# Designing a minibinder against a thioesterase domain-containing protein

The target was a thioesterase domain-containing protein from Pseudomonadota, possibly a single domain of it.

Target sequence: MAFDMTMALVRPALKYALERNGHGAALGFTLDKLERGETHLTFPYREDLVGNPITGVVHGGTIVSLLDTACGCSAMTVQRKPSVTPTMDLRLDYMRPAQPYKPIYVEAKVYRQSSNVIFCRGVAWQDDKENPIAHCVANFMKVDSKSIQFRSIALKKLRHLMPWRQPSVNDSEQK

Starting binder sequence: SRRRLRLYRAISLALDYLEQVPGNNVRIVIKDDDGNVVAEVTKDSDGRLRVRIRGDFFFFFFFS

This is the structural model for those sequences.
């Protein structure tokens, strides 16, 4: 029997965190399926989202958020030991606008891994998955104990080549 | 989480703007408070809308 004890523990914990975390709770999506490298979400239609200043992003930004979340969960679970997998890059193509009064379905799958990068693709749709709202490809950085030094070097190179906002901090600021 | 909500809101506004504006091959660049590019929203030669996000940390949003 190929029972995965790690996923048996991770799946309910991640479902709780995603559905109850402030961003996930405010949007109201549900985690329908989580397997290693594969995530399904449903974003139900919510009438109270219109005009809400916290969730005033109802259209394109919501789709980006759903796809980033689903791809991130898929990247986190594809490794034997689930771990932090920061997004390196996400590219999304819009095909059509989302229709009101209907749920949005999201599927994300890891399709490739290298030693340091996880590659995901995702799709968001309503009535017909063959005619989606959007799809994306996303890359995530592996960050485990063996790669801590490499992650530091990679972040320096990425900062140098691609201007990122630095991870937070107290580098010099005091009020 | 406040920074991610601002990013998604900016992306939604940029997408809404590009849908209304005639013409193709248009790019909107979204920068953070430090001037770093964090996203690009484009309308390509086919009129297709695209979004690219750079350097966003998924887990800091959920676990910090």

Every structure and every effect on binding described here was predicted by computation rather than measured.

## The first helix and its surroundings

The first variant swapped binder Arg3 to Glu and Asn36 to Asp. Predicted binding was essentially unchanged. Arg3, in the first helix, had rested against the like-charged target Arg165, whereas Glu3 found no lasting partner. Loop position 36 made no stable contact in either form. Removing an apparent repulsion brought no evident gain, and the starting design remained the parent sequence.

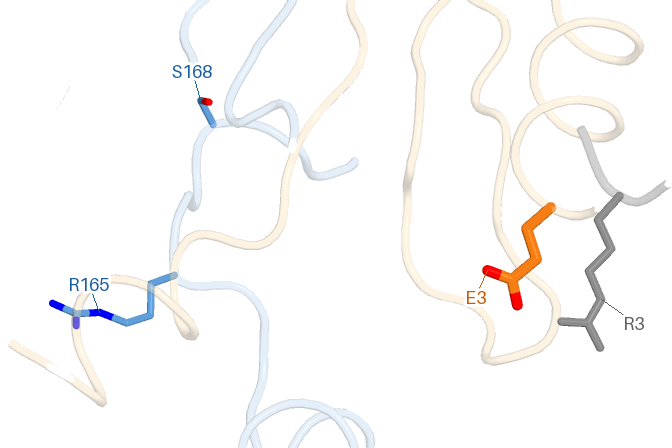
Arg3 to Glu near target Arg165 and Ser168, with the old side chain in gray, the new one in orange and target residues in blue. Each close-up shows one of several predicted models, with close polar atoms joined by dashes; the description keeps to bonds found in a majority of the models.

Next came Ser12 to Gly in the first helix and Arg50 to Lys in the third strand, a pair computed to be favorable. Ser12 had hydrogen-bonded to the backbone of target Gly61, while Gly12 only grazed target His59, Gly60 and Gly61. Lys50 kept the salt bridge to target Asp93 without arginine's packing, and binder Phe59 gained contact with target Leu158. Glycine may have let the helix settle more comfortably against the target, although neither swap was tested alone. Both entered the parent sequence.

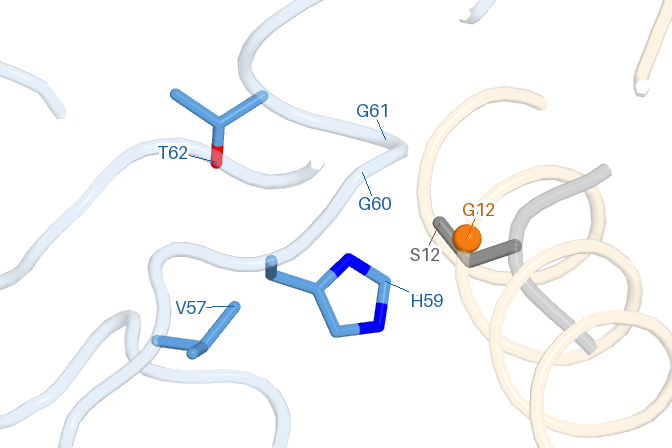
Ser12 to Gly, with target His59, Gly60 and Gly61.

Swapping Arg9 to Met and Phe60 to Leu was predicted to be tolerated, without benefit. Arg9's faint contact with target His59 disappeared, and position 60, in the binder's second helix, had no persistent partner before or after. Binder Phe59 left target Leu158, suggesting that this contact was dispensable. The parent sequence was kept.

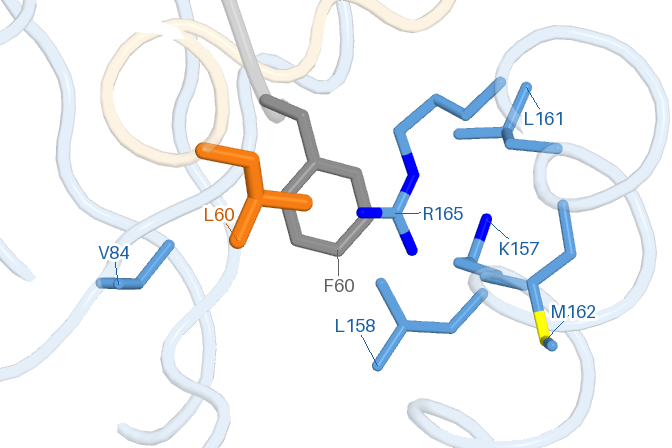
Phe60 to Leu, shown with target Val84, Leu158 and Leu161.

With Tyr8 to Asn and Arg52 to Asn, predicted binding was far weaker. Tyr8, in the first helix, had lain against target His23, Val64 and Ser65 and hydrogen-bonded to target Asp68. Arg52, in the third strand, had formed a salt bridge with target Asp89 and leaned on target Arg91 despite their like charges. The variant could not be placed reliably on the target, so its contacts were unknown. Asparagine was probably too short to fill one or both roles, and the pair was discarded.

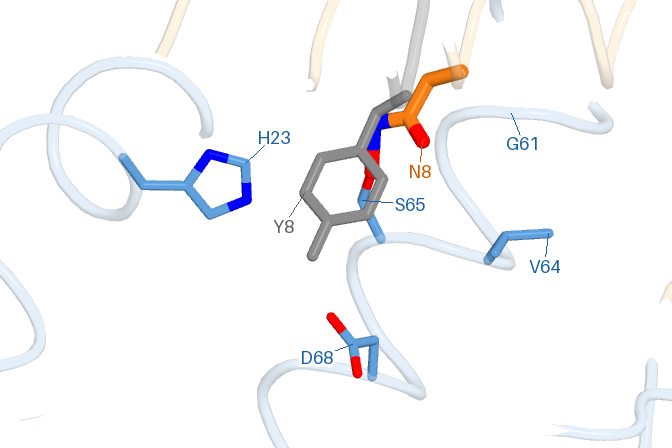
Tyr8 to Asn, with target His23, Val64, Ser65 and Asp68.

A variant carrying Arg9 to Gln and Phe61 to Met was neither a better nor a poorer predicted binder. Gln9 brushed target His59, as arginine had. In the second helix, Met61 nestled against target His23 and Thr69, where Phe61 had made no regular contact. This extra packing brought no computed advantage, and neither swap was retained.

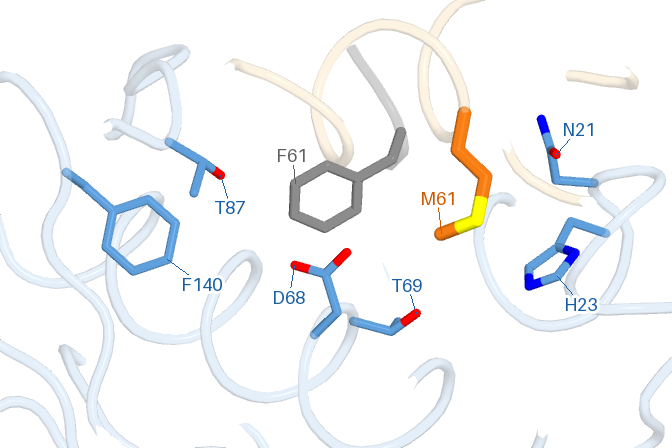
Phe61 to Met, with target His23, Asp68 and Thr69.

## The paired strand and the flanking helices

The single swap Ile53 to Trp was expected to reduce affinity. Ile53, in the binder's third strand, had met target Leu90 through both a backbone hydrogen bond and side-chain packing. Trp53 preserved both and also reached target Val64 and Asp68, but the binder moved and its Phe59 lost target Leu158. The bulky ring may have disturbed a fit better suited to a compact aliphatic side chain. Isoleucine stayed.

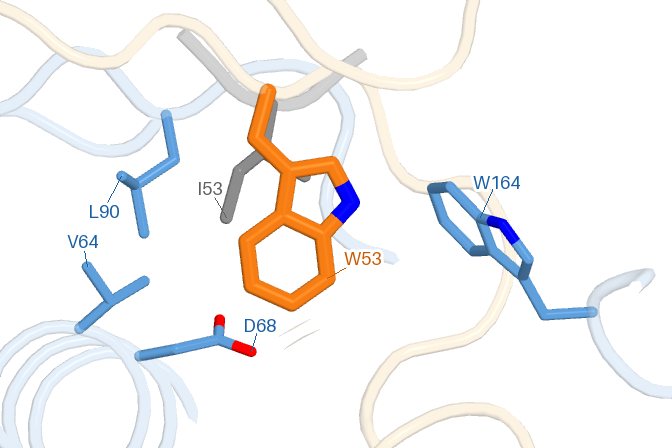
Ile53 to Trp among target Val64, Asp68 and Leu90.

Combining Arg9 to Ala with Ile53 to Tyr gave a poorer predicted binder. Ala9 remained in marginal contact with target His59. Tyr53 kept the backbone bond and packing with target Leu90 and added target Thr87, while binder Phe59 again parted from target Leu158. Since position 9 had accepted other residues, the aromatic ring at 53 was the likelier cause, though this pair could not establish it. Both swaps were dropped.

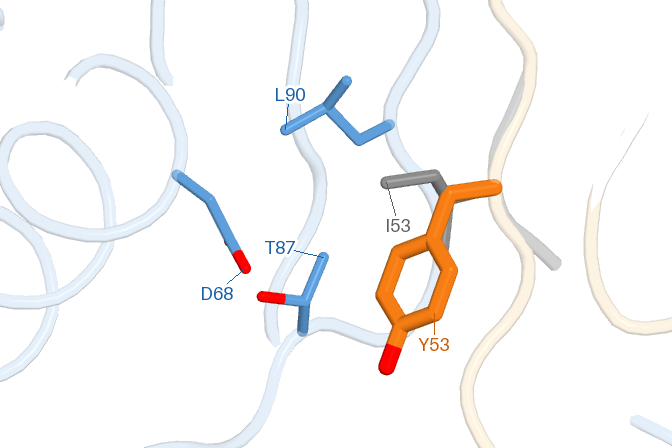
Ile53 to Tyr, with the old binder superimposed on the new pose, beside target Asp68, Thr87 and Leu90.

Arg9 to Gln together with Phe59 to Leu was computed to be roughly neutral. Position 9 lost its light touch on target His59. In the second helix, Phe59 had contacted target Val84, Pro86 and Leu158, and Leu59 instead sat against target Val84 and Thr85. A smaller hydrophobic residue apparently served about as well on this target loop. The parent sequence did not change.

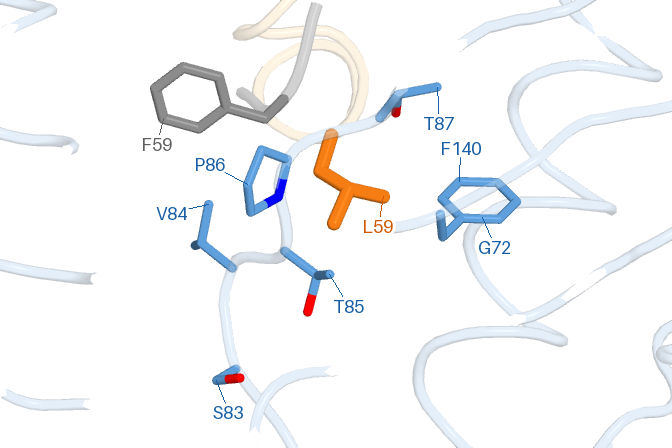
Phe59 to Leu beside target Val84, Thr85 and Pro86.

The swaps Tyr8 to Leu and Lys50 to Phe were predicted to be damaging. Leu8 fitted against target Gly61, Val64 and Ser65 but lacked tyrosine's contact with target His23 and its hydrogen bond to target Asp68. Phe50 lay against target Asp93 with no charge to form a salt bridge. Elsewhere, binder Ile11 lost target Val64, and Phe59 traded target Leu158 for Gly72 and Met76. Each swap had deprived a target aspartate of a polar partner, so either could have contributed, and neither was kept.

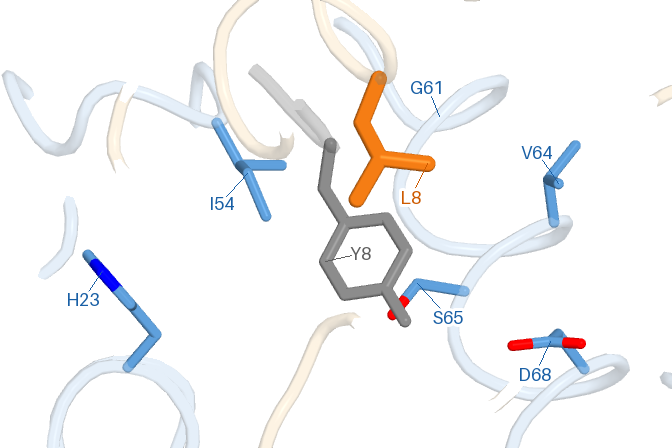
Tyr8 to Leu, with target Gly61, Val64, Ser65 and Asp68.

When Arg3 to Glu was paired with Phe61 to His, predicted binding stayed about level. In this parent sequence Arg3 only skimmed target Leu161, and Glu3 had no consistent partner. Neither residue at binder position 61 held a stable contact, while Phe59 moved from target Leu158 to Met76. Both swapped positions appeared peripheral, and the variant was set aside.

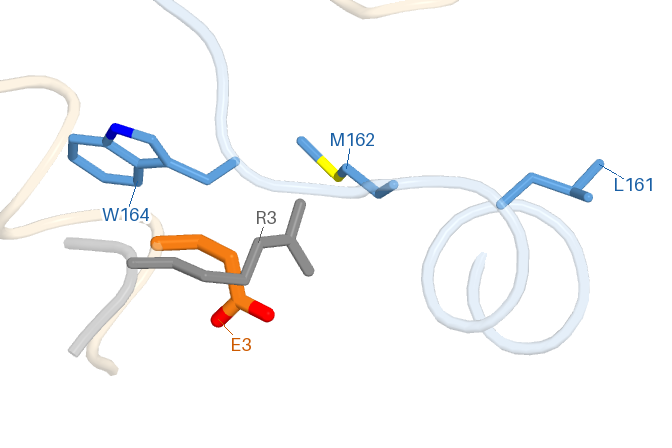
Arg3 to Glu, shown with target Leu161, Met162 and Trp164.

Leu13 to Met in the first helix and Arg54 to Met in the third strand were expected to leave affinity much as it was. Position 13 just reached target His59 with either side chain, and position 54 exchanged a glancing contact with target Met88 for one with Asp89. Binder Phe59 lost target Leu158. Neither methionine engaged much of the target, and the parent sequence stood.

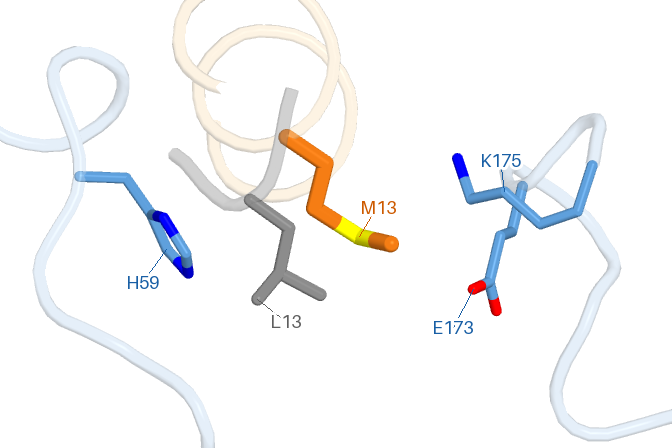
Leu13 to Met, with target His59, Glu173 and Lys175.

The variant with Leu15 to Asn and Phe60 to Tyr was a far poorer predicted binder. Leu15, in the first helix, had been seated against target Gly60 and Tyr94, whereas Phe60 had lacked a regular partner. No trustworthy bound arrangement emerged for the variant, which was discarded. Putting a polar amide in place of a packed leucine was the more plausible cause, but an effect of Tyr60 could not be excluded.

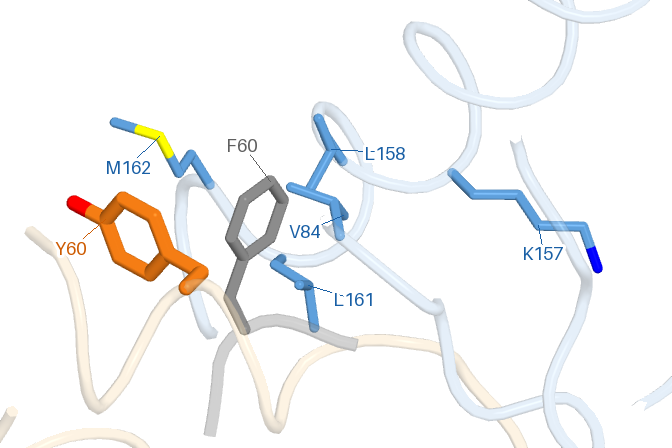
Phe60 to Tyr, shown with target Val84, Leu158 and Leu161.

## The loop after the strand and the neighboring surfaces

Asp56 to Pro, alone, was predicted to be advantageous. In the loop following the third strand, Asp56 had lightly touched target Thr87 and Leu161, and Pro56 made similarly slight contact with target Pro86 and Thr87. The larger changes involved its binder neighbors. Phe57 gained a backbone hydrogen bond with target Thr87, Phe58 met target Pro86, and Phe59 gained target Gly72 while losing Leu158. Proline restricts backbone rotation and may have held the loop in a shape that suited those neighbors. It joined the parent sequence.

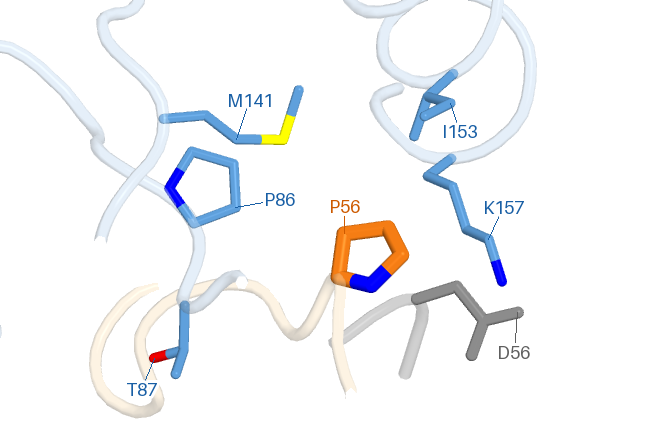
Asp56 to Pro beside target Pro86 and Thr87.

Two swaps in the first helix, Gly12 to Lys and Glu19 to Leu, were computed to be unfavorable. Lys12 grazed target Val58 and Gly61, in place of glycine's light contacts with target His59 through Gly61. Leu19 rested on target Val57, whereas Glu19 had skirted target Tyr94 and Pro97. Binder Lys50 gained packing against target Asp93, but Val51, Phe59 and Phe60 lost theirs against target Leu92, Met76 and Leu18, respectively. A long side chain at 12 may have displaced the binder, although Leu19 could also have been responsible. Neither was carried forward.

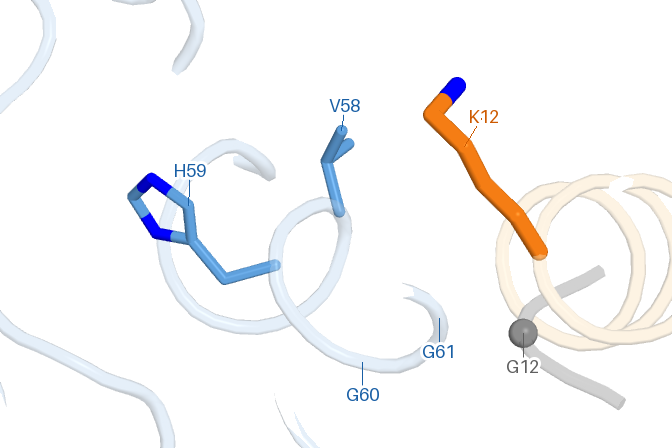
Gly12 to Lys, with target Val58, His59, Gly60 and Gly61.

For Val51 to Asp with Pro56 to Ala, predicted binding was weaker. Asp51 kept the strand's backbone bond to target Leu92 but gave up valine's packing there, instead touching and hydrogen-bonding to target Tyr94. Binder Lys50 lay against target Asp93 without its salt bridge. In the loop, Ala56 took over the backbone bond to target Thr87 from Phe57, and Phe58 lost target Pro86. A charge in a hydrophobic site and a looser loop were both plausible costs. The parent sequence kept valine and proline.

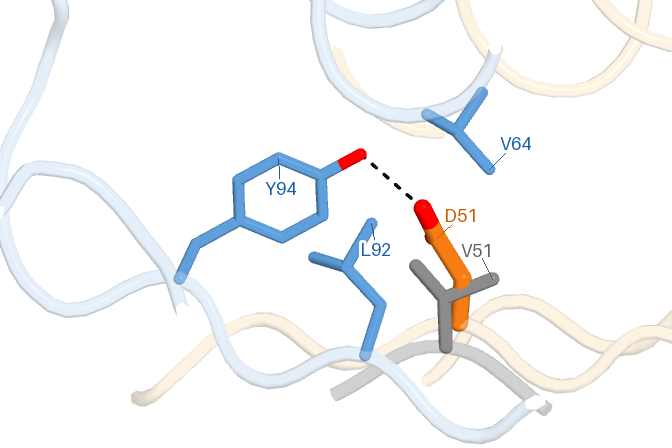
Val51 to Asp among target Val64, Leu92 and Tyr94.

Ile53 to Tyr was then tried by itself and was expected to reduce affinity. Tyr53 retained both interactions with target Leu90 and added packing and a hydrogen bond with target Asp68. The binder shifted, however, and its Phe59 and Phe60 came away from target Met76 and Leu18. All three variants with an aromatic residue at 53 had now fared worse, suggesting that the extra bulk cost more in overall fit than it gained locally. The swap was rejected.

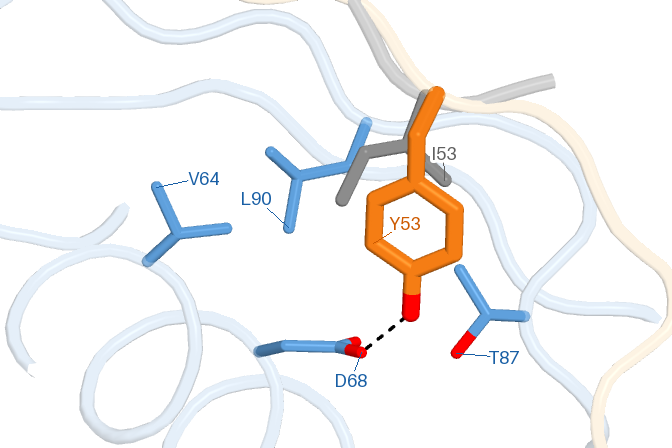
Ile53 to Tyr, with target Val64, Asp68, Thr87 and Leu90.

## The surface around target His23 and Asp68

Swapping Leu5 to Arg was predicted to be tolerated, with no real change. Both side chains at this first-helix position made only fringe contact with target His23, which may explain why adding a charge mattered so little. Arginine was not adopted.

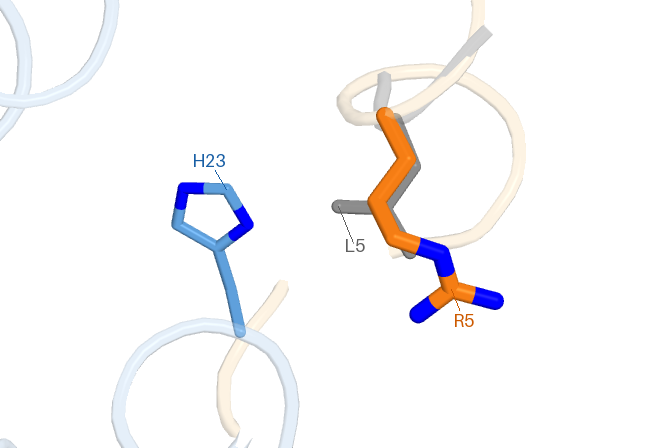
Leu5 to Arg near target His23.

Leu5 to Met combined with Phe57 to Tyr was expected to enhance affinity. Met5 packed against target His23, which leucine had scarcely reached. Tyr57 kept the loop's backbone bond to target Thr87, laid its side chain against target Thr87 and Asp68, and hydrogen-bonded to that aspartate. Binder Arg4 also recovered the salt bridge to target Asp68 seen in the starting design. Tyrosine's hydroxyl offers a carboxylate a donor that phenylalanine lacks, and flexible methionine may have adapted better to the histidine, but their contributions were not separated. Both swaps entered the parent sequence.

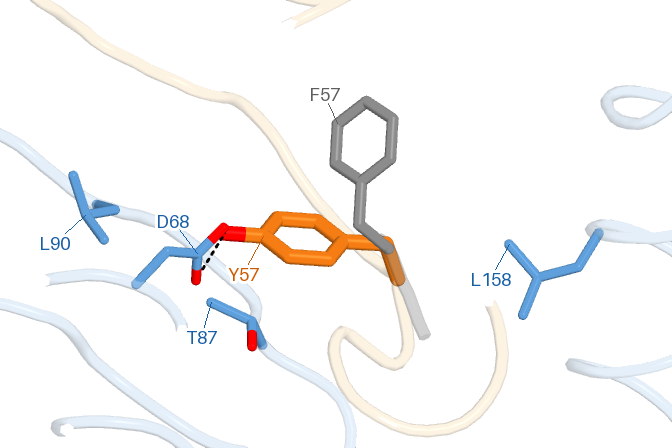
Phe57 to Tyr, with target Asp68, Thr87 and Leu90.

Leu7 to Asp, in the first helix, was computed to be unfavorable. Neither residue made a sustained contact with the target, so direct interactions did not explain the result. As the binder shifted, its Tyr8 lost target Gly61 and its Tyr57 lost both packing and hydrogen bonding with target Asp68, although Val51 gained target Val64. Aspartate is a poor helix former and may have unsettled the binder's own structure. Leucine was retained.

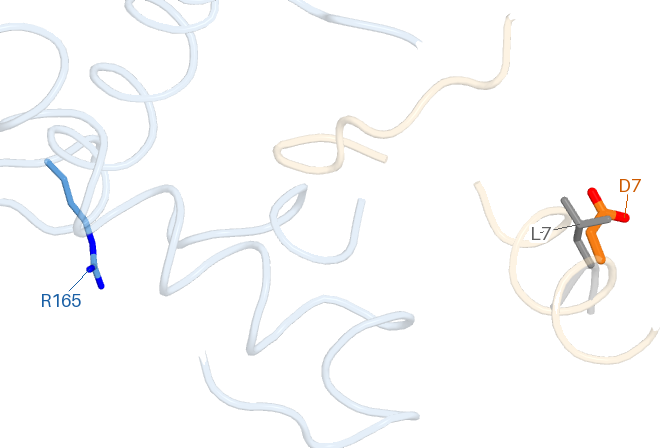
Leu7 to Asp, shown with target Arg165.

## The whole interface

The best design carried Leu5 to Met, Ser12 to Gly, Arg50 to Lys, Asp56 to Pro and Phe57 to Tyr. It was a far better predicted binder than the starting design, and its interface was modelled with confidence.

Final binder sequence: SRRRMRLYRAIGLALDYLEQVPGNNVRIVIKDDDGNVVAEVTKDSDGRLKVRIRGPYFFFFFFS

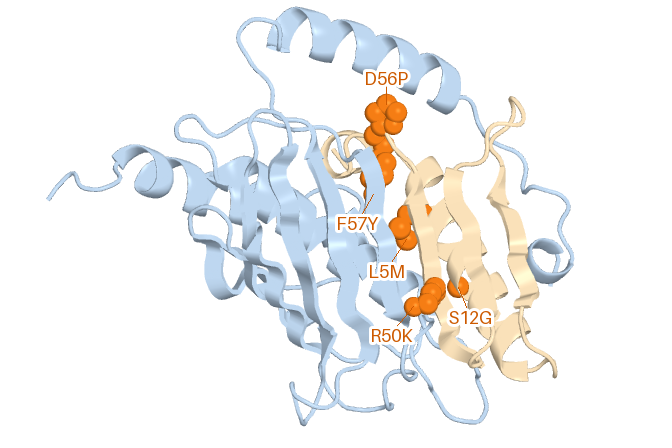
The whole final complex, with the target in pale blue, the binder in pale orange and side chains that differ from the start as orange spheres.

The predictions favored a binder that paired with the target's strand, using backbone hydrogen bonds from binder Leu49, Val51, Ile53 and Gly55 to target Tyr94, Leu92, Leu90 and Met88. Aliphatic side chains at 49, 51 and 53 supplied packing, while positive ones at 50 and 52 met target Asp93 and Asp89.

In the first helix, the favored design placed hydrophobic Met5, Ile11 and Leu15 against target His23, Val64 and Tyr94, with glycine at 12 facing target Gly60 and Gly61. Binder Arg4, Tyr8 and the loop's Tyr57 surrounded target Asp68 with a positive charge and hydrogen-bond donors. Proline was preferred at 56, and the nonpolar Phe58, Phe59 and Phe60 covered the target surfaces around Pro86, Met76 and Leu18. Binder positions 3, 13, 36, 54 and 61 seemed indifferent to the swaps tried.

The predictions argued most directly against large aromatics at 53 and aspartate at 7. With less certainty, because the swaps came in pairs, they disfavored replacing Tyr8, putting a long side chain at 12, making 15 or 51 polar, and removing the positive charge at 50 or 52.